The target was a restriction endonuclease from Rhodococcus.

Target sequence: MEYITTPEAAERNAAARMRELGYADARVTGRGADGGVDVVSDRAVAQVKQESYQTGRPALQRLYGARGEDRSRDLLFFSAAGYSRQAVAYAGTVGIALFTYDVLGRIAAANPVGVWSRS

Starting binder sequence: MRRSAEARRVVAEARRLYDEAVRRGDDARKEVVMARLRRELRESPDPDKQRLAEIMMASPGERALDNAVRWLQQ

Modelled complex:
């Protein structure tokens, strides 16, 4: 069994979870044409952060700007360390789906719908 | 004056998808549905959709969708 301990493993895991969510064509980018998304599909783009610190608002702003001209695609973010309060608020404002993941690759929603209440 | 038909359609579809995700215990899909709804409402020039985005942003947790539906019924 492979633990999620590298950025590359985290990206592959996020792509797999996105395929389960219905983005059947989700794949890890080698080099994104529009700068810096880690996973792409026709209907969604995502960033993945393998850091020991919480994901802040600036990282989400970068994803929002990197989605390109197709505004119809869903925006997802996967963070190993979770999100600051400012990041959660920003995601709720602009509509970014927030997830955490563990070393076994399981994801959990980290959004204002009800998950934030555990903090 | 009636709320825009498009605003009602968007919220009704999100409610349907959200309720299905709840029935299946699919928290990840609940998150995607809500994030998509918030983004679609915020990015629309439709004043009703923009008002709905504000209402949902000001609403706690799962009440956001209920409050959006309630506002459309006024």
């Amino acid at each position: 069994m492979e633990y999620i301990t590298t950025p590359e493993a985290a990206e592959r895991n996020a792509a797999a979870r996105m395929r389960e969510l219905g983005y059947a064509d989700a794949r890890v980018t080698g080099r994104g044409a529009d700068g810096g998304v880690d996973v792409v599909s026709d209907r969604a783009v995502a960033q993945v952060k393998q850091e020991s610190y919480q994901t802040g608002r600036p990282a989400l702003q970068r994803l929002y700007g990197a989605r390109g001209e197709d505004r119809s695609r869903d925006l997802l973010f996967f963070s190993a360390a979770g999100y600051s309060r400012q990041a959660v608020a920003y995601a709720g404002t602009v509509g970014i789906a927030l997830f955490t993941y563990d070393v076994l690759g399981r994801i959990a929603a980290a959004n204002p719908v009800g998950v934030w209440s555990r903090s | 004056m009636r709320r825009s038909a498009e605003a009602r359609r968007v919220v009704a579809e999100a409610r349907r998808l959200y309720d299905e995700a709840v029935r299946r215990g699919d928290d990840a899909r609940k998150e995607v549905v809500m994030a998509r709804l918030r983004r679609e409402l915020r990015e629309s020039p439709d004043p009703d959709k923009q008002r709905l985005a504000e209402i949902m942003m000001a609403s706690p947790g799962e009440r956001a969708l209920d409050n959006a539906v309630r506002w459309l019924q006024q």

All the structures and binding outcomes here were predicted by computation, and none was measured.

## Step 1: R29N+E43D

Carrying R29N+E43D, the binder was greatly impaired in predicted binding. In the starting design, our first parent, Arg29 lay against the target's Leu21 and hydrogen-bonded to its backbone. Glu43, on the same binder helix, hydrogen-bonded to the target's Tyr64 and formed a salt bridge with Arg67. The shorter replacements may have fallen short of these partners, but the variant could not be placed reliably, and neither could be blamed individually.

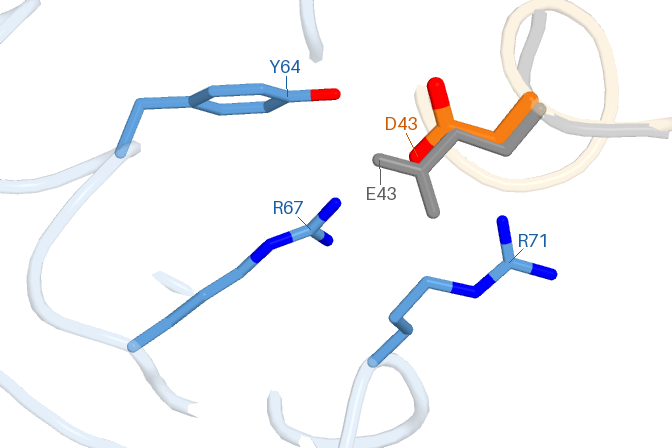
E43D overlaid on the parent's pose near Tyr64, Arg67 and Arg71, with the old side chain gray, the new one orange and target residues blue. Throughout, dashed lines are the polar contacts of just the one model drawn; the text follows the consensus of the predictions, so the two can differ.

## Step 2: E31A

Given E31A, the binder was expected to bind the target better. Glu31, in the second helix, had rested on the target's Ala97, Phe99 and Ala109 and hydrogen-bonded to the Leu98 backbone. Alanine kept only the Phe99 contact. Why would less contact help? Perhaps burying a charge against this largely nonpolar patch had cost more than it returned. This variant became the parent.

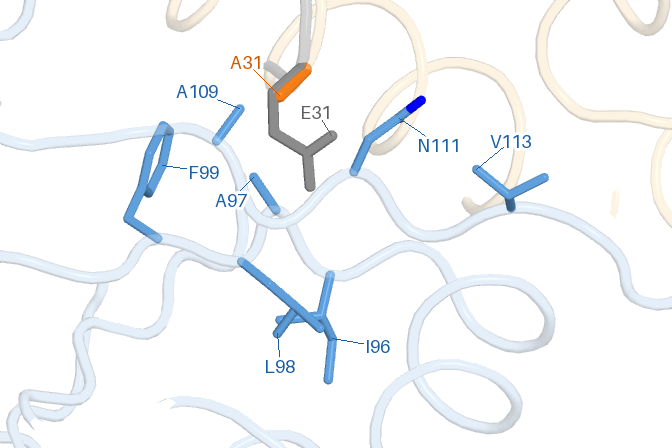
E31A beside target residues including Ala97, Leu98, Phe99 and Ala109.

## Step 3: E43A

For predicted binding, E43A was detrimental. In the new parent, Glu43 hydrogen-bonded to the target's Tyr64 and paired with both Arg67 and Arg71. Alanine made no lasting contact. A close approach between like charges, the binder's Arg39 and the target's Arg67, also disappeared, but that apparently did not make up for the lost polar bonds.

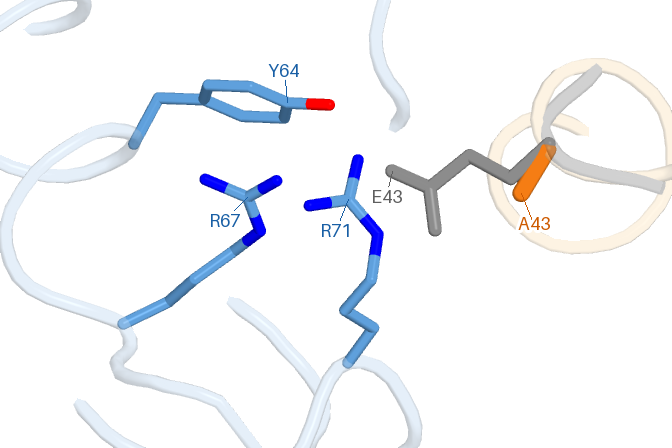
E43A with the target's Tyr64, Arg67 and Arg71.

## Step 4: V32T+A35E

With V32T+A35E, the binder was severely impaired in modelled binding. In the second helix, Val32 had only grazed a mostly hydrophobic target surface including Leu21, Leu76 and Phe99, while Ala35 sat against Gly95, Ile96 and Ala97. No dependable arrangement emerged for the variant. Crowding by glutamate was a plausible cause, though the more polar threonine could have contributed.

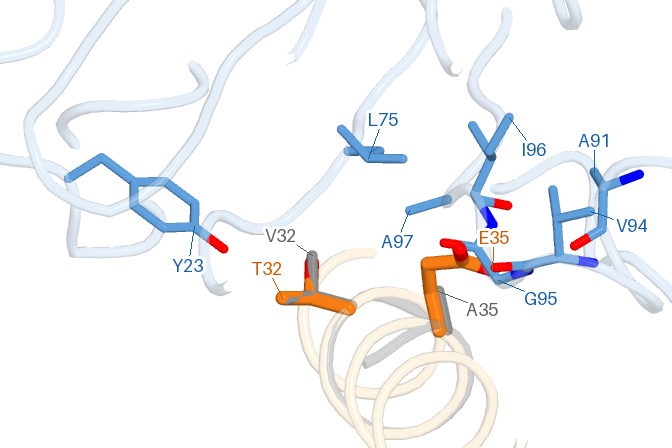
V32T+A35E overlaid on the parent's pose near the target's Tyr23, Gly95, Ile96 and Ala97.

## Step 5: A35N+G61M

Given A35N+G61M, the binder was likely to bind much worse. Asn35 kept alanine's contacts with the target's Gly95, Ile96 and Ala97 and added a hydrogen bond to Asn111. In the binder's fourth helix, Gly61 had just brushed the target's Val113, whereas methionine leaned on Val113 and Trp116. These added contacts did not explain the loss, and the two effects could not be separated.

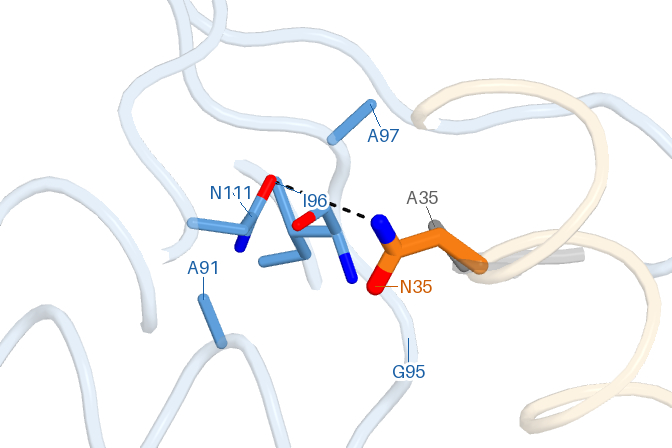
A35N beside the target's Gly95, Ile96, Ala97 and Asn111.

## Step 6: R39E+E43K

For computed binding, R39E+E43K was highly detrimental. The binder's Arg39 had hydrogen-bonded to the target backbone at Arg71, Ser72 and Arg73, touched Leu75 and formed a salt bridge with Asp74. The double charge reversal left the binding geometry uncertain. On the parent's arrangement, it would have put Glu39 near the acidic Asp74 and Lys43 near Arg67 and Arg71, so repulsion at either site was possible.

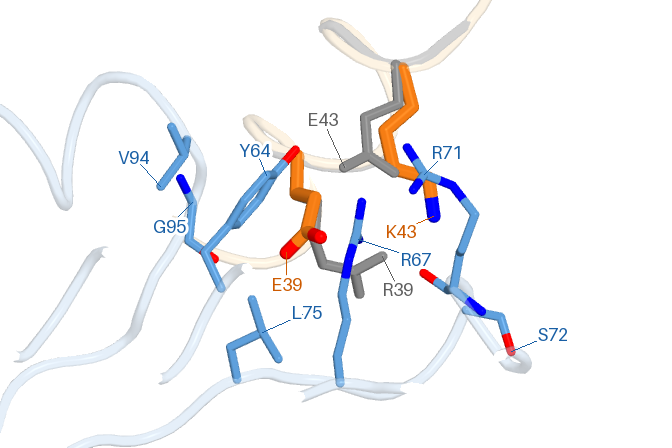
R39E+E43K overlaid on the parent's pose near the target's Tyr64, Arg67, Arg71 and Ser72.

## Step 7: E43K

Carrying E43K alone, the binder was strongly impaired in predicted binding. Lysine lost glutamate's salt bridges to the target's Arg67 and Arg71 and only skimmed Tyr64. A positive charge presumably suited this basic patch poorly. This replacement was damaging by itself, so the previous step told us little about Arg39.

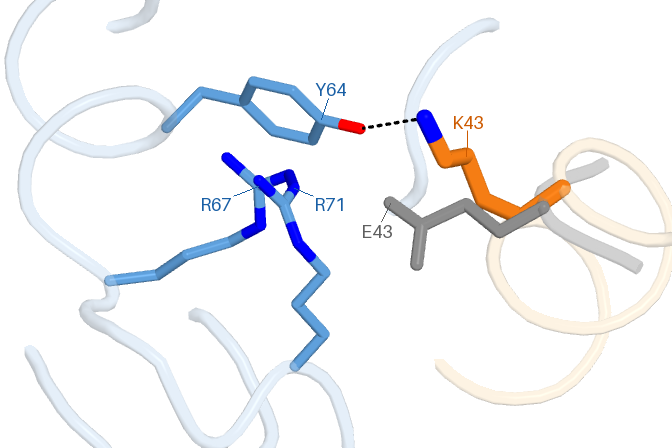
E43K facing the target's Tyr64, Arg67 and Arg71.

## Step 8: A35S+R39K

Given A35S+R39K, the binder was expected to bind worse. Ser35 retained alanine's contacts and added hydrogen bonds to the target backbone at Ile96 and Ala97. Lys39 still bonded to the Arg71 and Arg73 backbone, but lost the Ser72 bond and the Asp74 salt bridge. Arginine's broad guanidinium group may have bridged partners that lysine could not, although serine's share of the outcome was unknown.

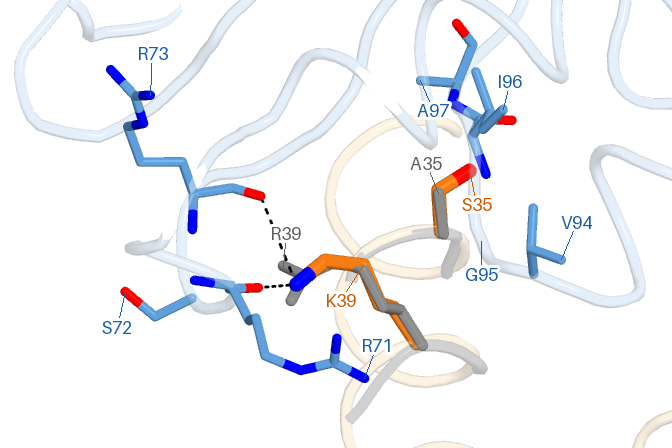
A35S+R39K with the target's Arg71, Ser72, Arg73, Ile96 and Ala97.

## Step 9: R36Q

For predicted binding, R36Q was very detrimental. Arg36, in the second helix, had both rested against the target's Asp74 and formed a salt bridge with it. Glutamine preserved the touch but lost the bridge, suggesting that the positive charge was what mattered here.

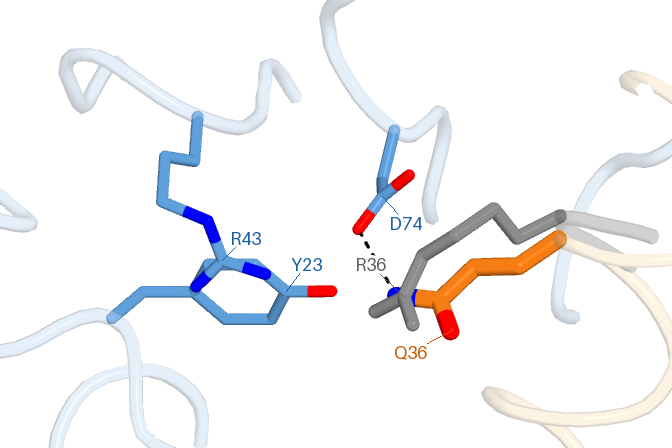
R36Q with the target's Tyr23, Arg43 and Asp74.

## Step 10: E43Q

Carrying E43Q, the binder was essentially unchanged in modelled binding, and the parent was kept. Glutamine gave up the salt bridges and the bond to the target's Tyr64, but hydrogen-bonded to Arg67 and the Arg71 backbone and lay against Arg71. Set beside alanine and lysine, this suggested that a long hydrogen-bond acceptor could serve without a negative charge.

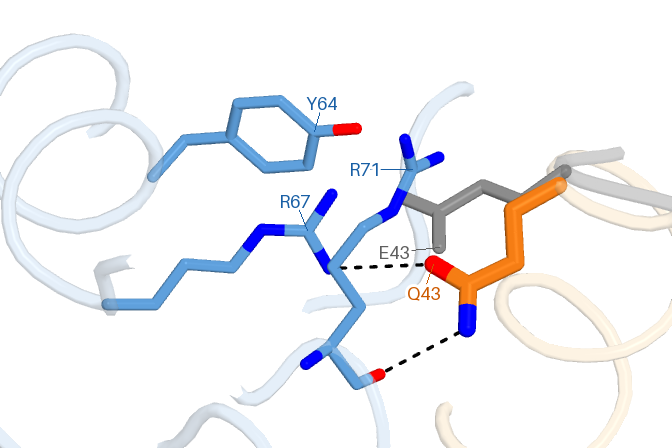
E43Q near the target's Tyr64, Arg67 and Arg71.

## Step 11: R29K+R36E

Given R29K+R36E, the binder was predicted to bind far worse. In the parent, Arg29 touched the target's Leu21 and hydrogen-bonded to the backbone of Glu20 and Leu21, while Arg36 paired with Asp74. The variant's placement was unreliable. An acid facing Asp74 was the likelier culprit, since merely neutralizing position 36 had hurt, but Lys29 was never tested alone.

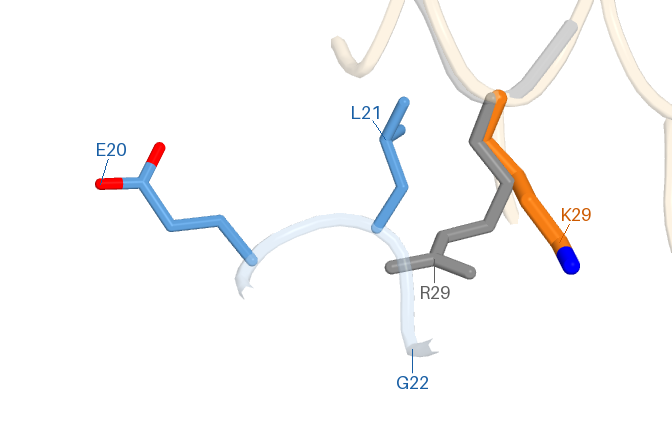
R29K overlaid on the parent's pose beside the target's Glu20, Leu21 and Gly22.

## Step 12: R36E+R63H

For computed binding, R36E+R63H was severely detrimental. Again, the complex could not be modelled with confidence. Arg63, in the binder's fourth helix, had made no persistent contact with the target. Suspicion therefore fell on reversing the charge opposite the target's Asp74, though an effect of histidine could not be excluded.

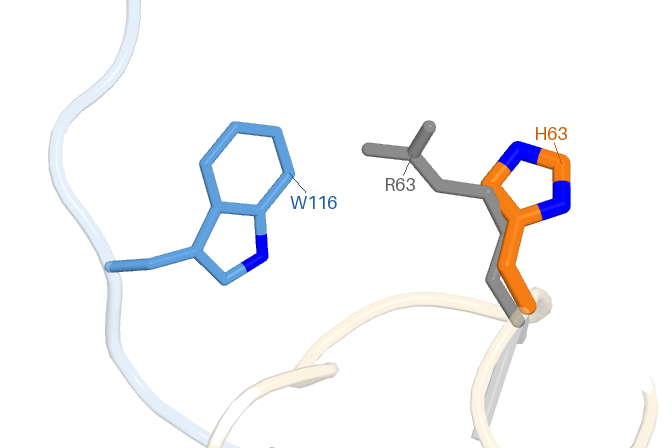
R63H overlaid on the parent's pose near the target's Trp116.

## Step 13: D26F

Carrying D26F, the binder was impaired in predicted binding. Asp26, in a binder loop, had made only glancing contact with the target's Leu21. Phenylalanine settled against that leucine, as did the binder's Val32. The extra hydrophobic contact did not account for the decline; possibly aspartate had better supported the loop's shape.

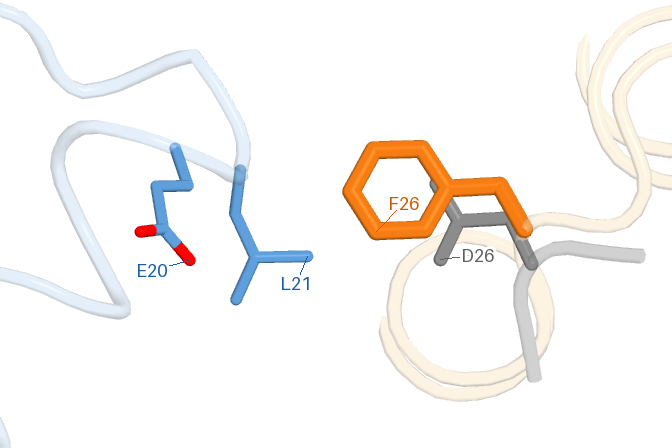
D26F beside the target's Glu20 and Leu21.

## Step 14: A31F

Given A31F, the binder was expected to bind much worse. Ala31 had sat on the target's Phe99. The new ring lay against Ala109 and Pro112 instead, and the binder's Val32 gained contact with Phe99. Since alanine had outperformed both glutamate and phenylalanine, small size seemed to matter, perhaps because it let the helix seat properly.

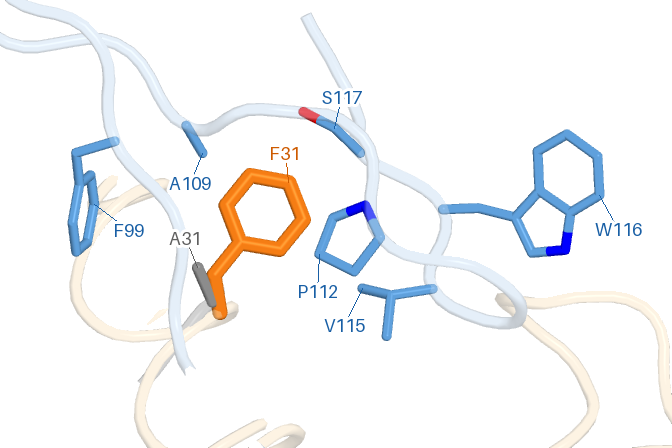
A31F among target residues including Phe99, Ala109 and Pro112.

## Step 15: A53Y+G61P

For predicted binding, A53Y+G61P was beneficial. Ala53, in the third helix, had no regular partner on the target, whereas tyrosine reached the Thr93 backbone with a hydrogen bond. Pro61 rested on the target's Pro112, replacing glycine's faint contact with Val113. The binder's Arg42 lost its contact with Thr93. The new bond, the nonpolar fit between prolines, or both may have supplied the gain. This variant became the parent.

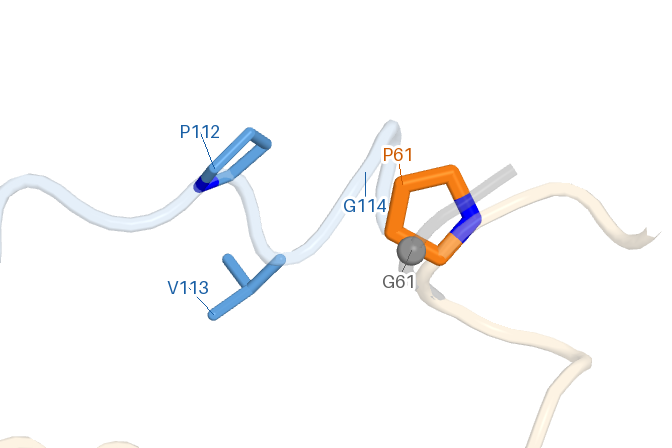
G61P beside the target's Pro112, Val113 and Gly114.

## Step 16: V32I

Carrying V32I, the binder was about unchanged in computed binding. Isoleucine made firmer contact than valine with the target's Leu21 and Phe99. The binder's Ala31 now touched Asn111, and Arg38 and Arg39 gained backbone hydrogen bonds to Gly92 and Gly95, respectively. However, Arg36 no longer lay against Asp74, and Arg39 lost its bond to Arg71. Gains and losses apparently balanced, and the parent stayed.

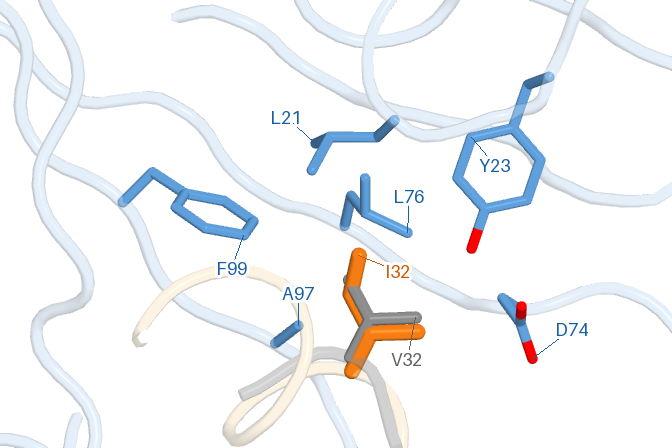
V32I among the target's Leu21, Tyr23, Asp74, Leu76, Ala97 and Phe99.

## What the target wants

The best design carried E31A+A53Y+G61P. It was predicted to bind far better than the starting design, with a confidently modelled interface.

Final binder sequence: MRRSAEARRVVAEARRLYDEAVRRGDDARKAVVMARLRRELRESPDPDKQRLYEIMMASPPERALDNAVRWLQQ

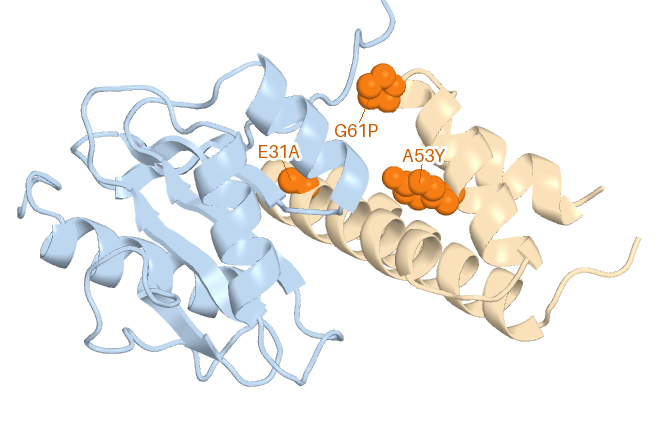
The final complex, with the target pale blue, the binder pale orange and the side chains changed from the start as orange spheres.

The binder's second helix carried most of the interface. There, the predictions favored Arg36 facing the target's Asp74, and glutamate or glutamine at position 43 facing Arg67 and Arg71. They favored a small side chain at 31, against the target's Phe99, and accepted valine or isoleucine at 32. The binder's Arg29, Ala35 and Arg39 also looked worth keeping, although they were only ever changed alongside other residues: the arginines bonded to the target backbone, and the alanine fitted against Gly95, Ile96 and Ala97. Beyond that helix, the predictions favored Tyr53 and Pro61 as a pair, reaching the target's Thr93 and Pro112.

They disfavored losing the positive charge at binder position 36, alanine or lysine at 43, and phenylalanine at 26 or 31. Added contact alone was a poor guide to predicted binding.